# Minibinder variants against an HTH asnC-type domain-containing protein

The target is an HTH asnC-type domain-containing protein.

Target sequence: MAQLDELDKAILAQLQSDARKTNREVAAAVGVSPTTALDRTRGLRERGVIRGALLDVDLPSIGRGVQALIAVRVRPPSRRNIEGFRNWVNALPDLVGLYVTTGTEDFILHVAVPDNDALYAFVIDKLTERPEVADVRTSMVFEHSRRTKITPVDR

Starting binder sequence: SNKKHAKLSLSEIAWYIGFLNEKVKTAKTKKDKAEATDIFEKIAARAKAQGYKKELKELERIYAKLN

Every structure, gain, loss and tie described here is computed rather than measured.

## 1. Position 9

The first edit is S to P at position 9, in a binder loop where serine only grazes target V136 and R137. Benchmarked against the starting design, the variant ranks far higher for predicted binding and becomes the template, the design on which further edits are made.

P9 rests against target R137. Elsewhere, binder R46 gains a salt bridge to target E129, while binder W15 loses contact with target L119. Proline probably helps by providing a packing surface and stiffening the loop.

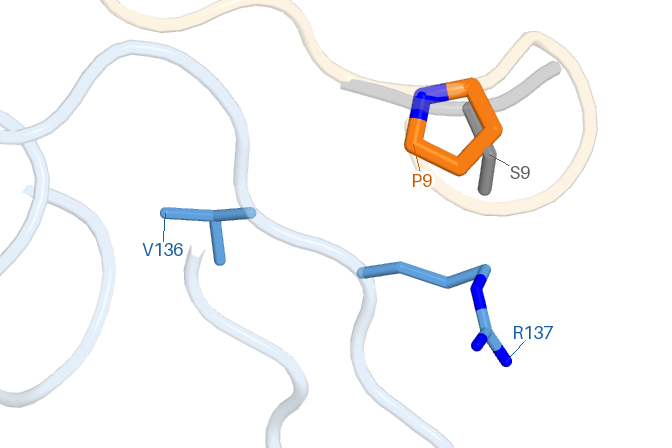
S to P at position 9 near target V136 and R137, with the old side chain gray, the new one orange and target residues blue. Dashes in these pictures mark polar contacts in a single prediction; the text goes by what most predictions agree on, which may be fewer bonds.

## 2. Position 12

The edit is E to D at position 12, in the binder's first helix, where glutamate touches target T138 and hydrogen-bonds to it, including to its backbone. Scoring suggests better binding, and the variant becomes the template.

D12 keeps those bonds and also contacts target R137, while binder W15 now meets target L119 and M140. The shorter acid may let the helix sit more snugly against the target strand.

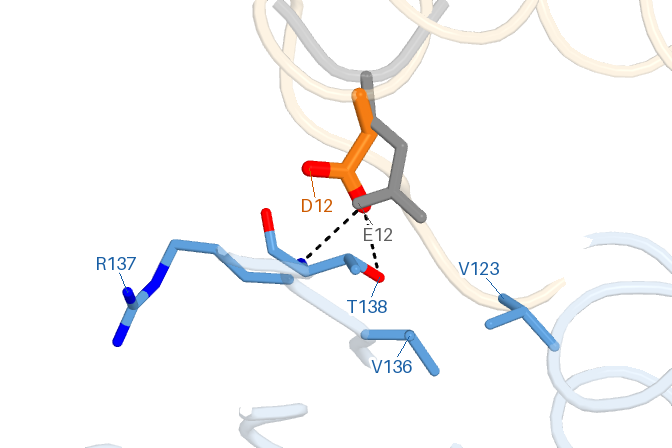
E to D at position 12, with target V123, V136, R137 and T138.

## 3. Positions 8, 19 and 38

This variant combines L to H at position 8, F to W at position 19 and D to Y at position 38. In the template, L8 touches target V136, F19 lies against target N116, D117 and Y120, and D38 skims that same tyrosine. Given these edits, binding is expected to be greatly diminished, so the template stays.

The binder cannot be placed reliably on the target. A polar residue at 8 or crowding by the larger rings could be responsible, but the effects cannot be separated.

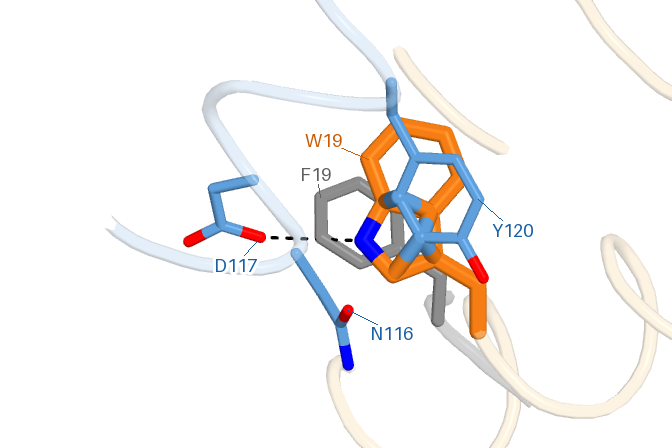
F to W at position 19, with target N116, D117 and Y120.

## 4. Position 9

The edit P to R at position 9 replaces the loop proline that rests on target R137. The variant looks like a far worse binder in the prediction, and proline is retained.

R9 still touches target R137 but brings two positive charges together. Despite some new packing nearby, binder K3 loses its salt bridge to target E129, L8 its contact with target V136, and D12 a hydrogen bond to target T138. Repulsion and a looser loop are likely causes.

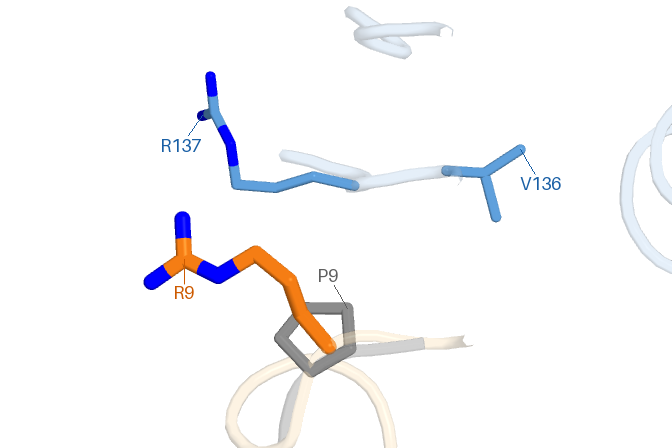
P to R at position 9, with target V136 and R137.

## 5. Position 19

The edit F to V at position 19 removes the first-helix ring that covers target N116, D117 and Y120. The predicted effect on affinity is strongly detrimental, and the template is unchanged.

V19 makes only marginal contact with target D117, and a new contact between binder W15 and target Y120 does not compensate. Valine appears too short to span this face of the target helix.

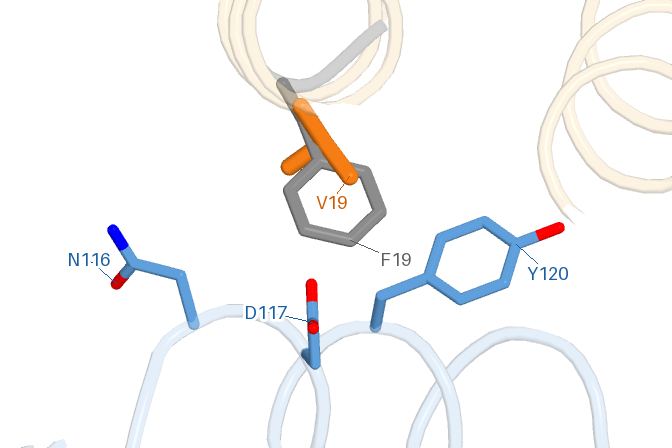
F to V at position 19, with target N116, D117 and Y120.

## 6. Positions 8, 19 and 35

The edits are L to P at position 8, F to L at position 19 and E to D at position 35. Binder L8 touches target V136, F19 covers the target helix, and E35 sits near the like-charged target D117. Once these edits are in the sequence, predicted affinity is far lower, so none is kept.

No dependable binding geometry emerges to explain the result. Proline may distort the loop and leucine lacks the flat ring of phenylalanine, but no edit is tested alone.

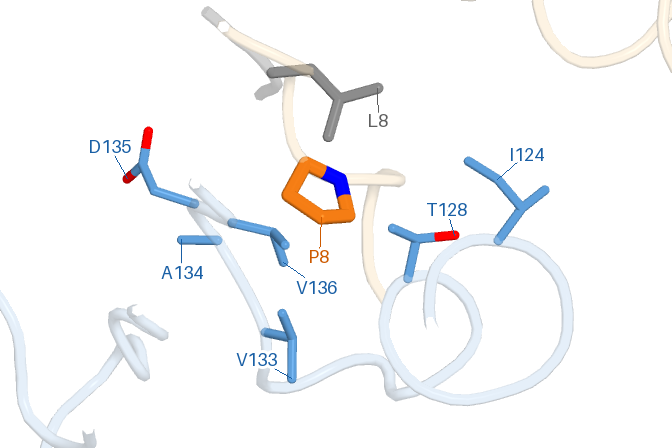
L to P at position 8, overlaid on the template's pose, with target I124, T128 and V133 to V136.

## 7. Position 3

The edit is K to S at position 3, where the binder's loop lysine forms a salt bridge with target E129. Against the template, the variant ranks about equally for predicted binding and is not adopted.

S3 has no persistent contact with the target. The bridge seems to contribute little, as is common for charge pairs near a flexible chain end.

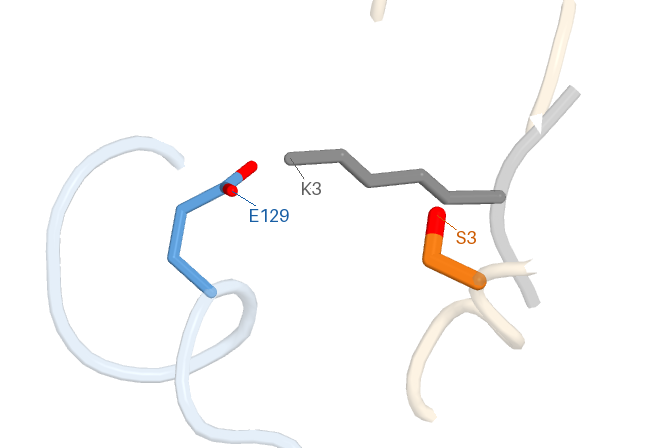
K to S at position 3, with target E129.

## 8. Position 43

The edit I to L at position 43 alters a second-helix residue that contacts target Y120 and I124. Scoring suggests essentially unchanged binding, and isoleucine stays.

L43 touches target Y120 but no longer I124. A hydrophobic side chain of similar size may suffice because binder Y16, K42 and R46 also cover target I124.

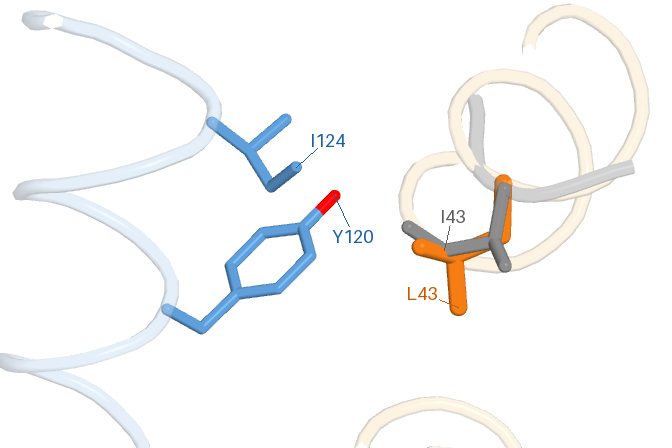
I to L at position 43, with target Y120 and I124.

## 9. Positions 7, 23 and 38

This variant carries K to H at position 7, K to R at position 23 and D to L at position 38. Binder K7 makes backbone hydrogen bonds with target A134 and V136, K23 pairs with target D117, and D38 brushes target Y120. With these edits, binding is expected to be diminished, and the template stands.

H7 preserves the backbone bonds and R23 the salt bridge, while L38 makes no lasting target contact. These small differences do not explain the decline.

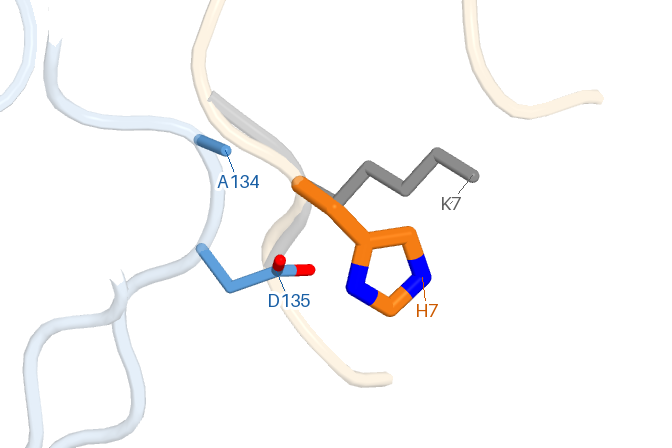
K to H at position 7, with target A134 and D135.

## 10. Positions 6, 23 and 46

The edits are A to F at position 6, K to H at position 23 and R to K at position 46. Binder A6 touches target T128, V133 and A134, K23 pairs with target D117, and R46 engages target I124, T128 and E129. In the prediction, the variant looks like neither a better nor a worse binder, and it is set aside.

F6 reaches further, adding target V123, L127 and V136. However, H23 trades its salt bridge for a hydrogen bond, and K46 only grazes target I124. Binder K3 also loses its bridge and D12 a hydrogen bond. Added packing may offset the weaker polar contacts.

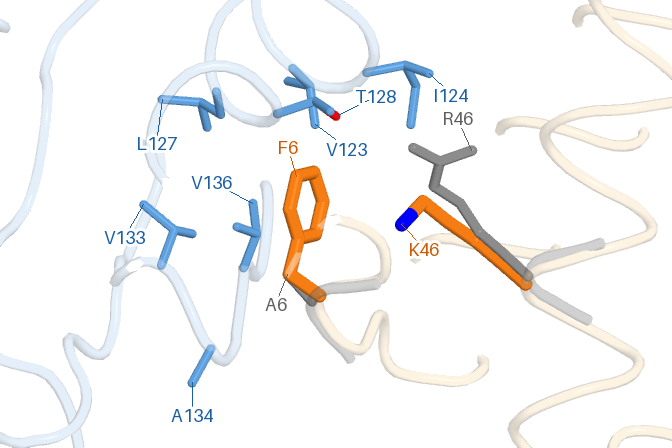
A to F at position 6 and R to K at position 46, with target residues including V123, I124, L127 and T128.

## 11. Position 7

The edit is K to R at position 7, where the binder's loop backbone bonds to that of target A134 and V136. No appreciable effect on affinity is expected, and the template keeps lysine.

R7 retains the backbone bonds and adds packing and a salt bridge with target D135. The cost of displacing water and ordering a long side chain may cancel the benefit.

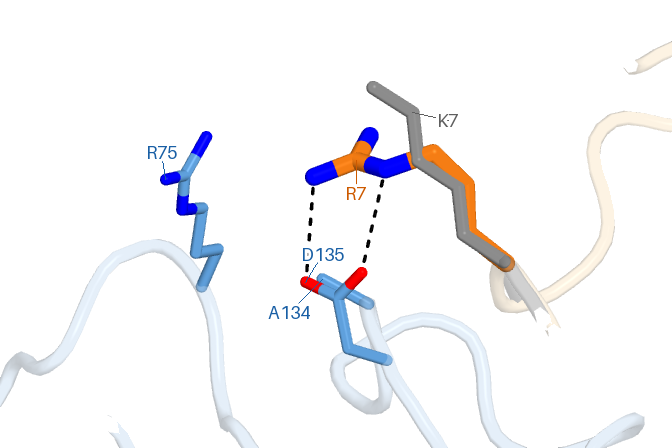
K to R at position 7, with target R75, A134 and D135.

## 12. Positions 7, 15 and 43

This variant combines K to W at position 7, W to M at position 15 and I to F at position 43. Binder K7 pairs with the target strand, W15 contacts target N116, L119 and M140, and I43 contacts target Y120 and I124. With all three in place, computed affinity is far lower, and the template is retained.

The modelled complex is too uncertain to assign contacts. Losing the broad ring at 15 or adding bulk at 7 or 43 could each contribute.

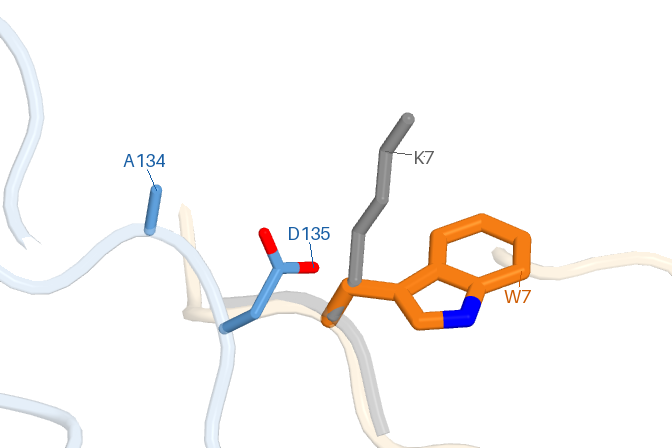
K to W at position 7, with target A134 and D135.

## 13. Positions 7, 35 and 46

The edits are K to R at position 7, E to R at position 35 and R to I at position 46. Binder K7 pairs with the target strand. In the second helix, E35 lies near target D117, and R46 engages target I124, T128 and E129. Benchmarked against the template, the variant ranks higher for predicted binding, and all three edits are carried forward.

R7 forms a salt bridge with target D135, and R35 forms one with target D117. I46 scarcely reaches target I124, and binder L8 and W15 lose contact with target V136 and M140, respectively. Since arginine at 7 is neutral alone, relief of repulsion at 35 is a plausible explanation, though no variant isolates it.

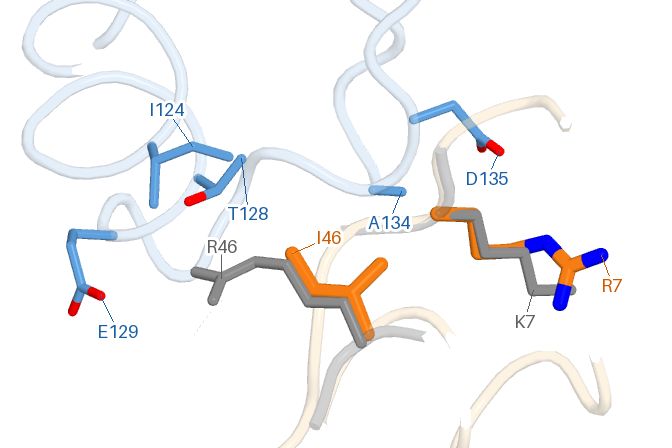
K to R at position 7 and R to I at position 46, with target I124, T128, E129, A134 and D135.

## 14. Position 19

The edit F to Y at position 19 adds a hydroxyl to the ring lying on target N116, D117 and Y120. Scoring suggests about the same binding as the new template, which keeps phenylalanine.

Y19 preserves the packing and hydrogen-bonds to target D117, while binder R35 loses its bridge to that residue. The ring appears to be what matters, with one polar contact replacing another.

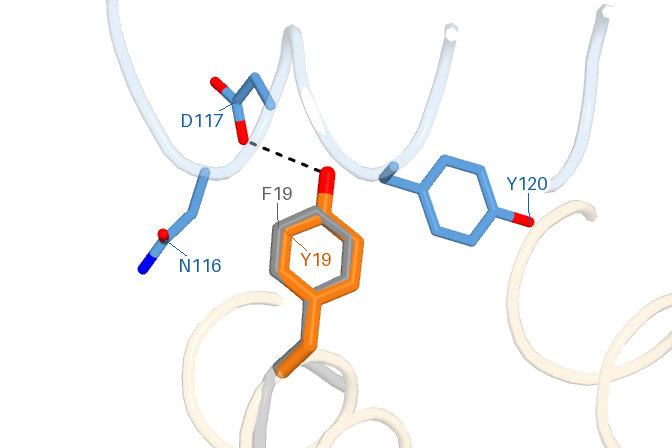
F to Y at position 19, with target N116, D117 and Y120.

## 15. Position 19

The edit F to K at position 19 puts a positive side chain where the ring meets target N116, D117 and Y120. Given this edit, binding is expected to be much diminished, and phenylalanine stays.

K19 touches target D117 and Y120 and forms a salt bridge with D117, but loses target N116. Binder R35 gains a bridge to target D125. Charge pairing apparently cannot replace broad aromatic packing, a reading that also fits the valine and tyrosine variants.

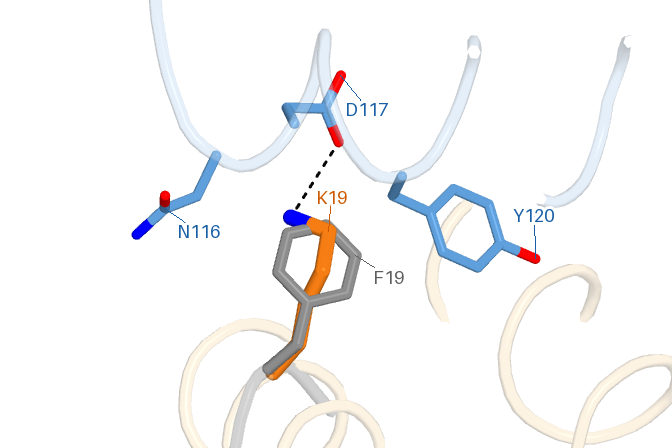
F to K at position 19, with target N116, D117 and Y120.

## 16. Position 38

The edit D to E at position 38 lengthens a second-helix acid that lightly touches target Y120. The modelled variant looks no better or worse as a binder than the template, which remains in place.

E38 approaches the like-charged target D125, and binder R35 loses its bridge to target D117. The tie suggests that position 38 is peripheral and that this bridge is not essential.

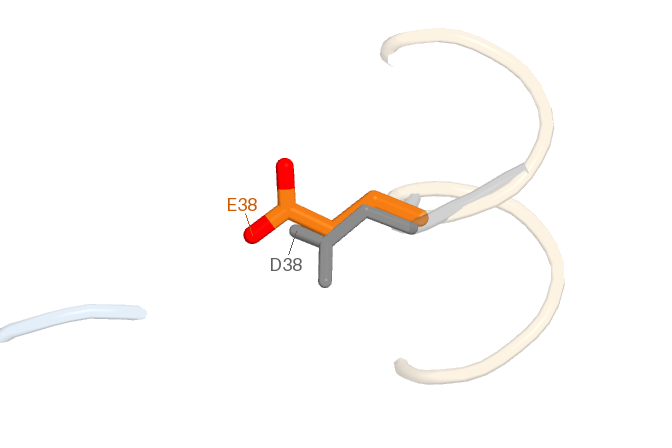
D to E at position 38, with no target residue close enough to be drawn.

## The best design and what the target favors

The best design is variant 13, which ranks far above the start for predicted binding and has a confidently modelled interface. It carries K to R at position 7, S to P at position 9, E to D at position 12, E to R at position 35 and R to I at position 46.

Final binder sequence: SNKKHARLPLSDIAWYIGFLNEKVKTAKTKKDKARATDIFEKIAAIAKAQGYKKELKELERIYAKLN

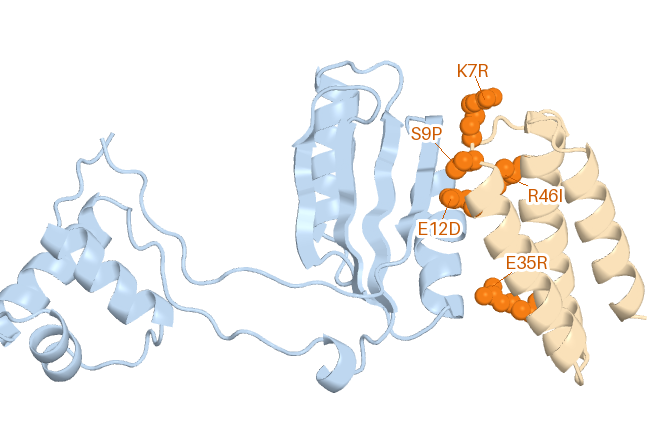
The whole final complex, with the target pale blue, the binder pale orange and side chains that differ from the start as orange spheres.

The predictions favor a binder that engages both a strand and a helix of the target. Along the strand, binder position 7 supplies backbone hydrogen bonds to target A134 and V136, with lysine or arginine serving equally. Proline is preferred at 9, against target R137, and a short acid at 12, bonded to target T138.

On the target helix, the predictions favor phenylalanine or tyrosine at binder position 19, spanning target N116, D117 and Y120. Binder W15 covers target N116 and L119, while binder Y16, I39 and I43 form a hydrophobic surface over target Y120 and I124, with leucine tolerated at 43. Positive residues at binder positions 23, 35 and 42 complement target D117 and D125, although individual salt bridges often make little difference.

The clearest things to avoid are arginine at 9, beside target R137, and valine or lysine in place of the ring at 19. Combinations that replace binder L8 or W15 also fare very poorly in the predictions, though neither position is tested alone.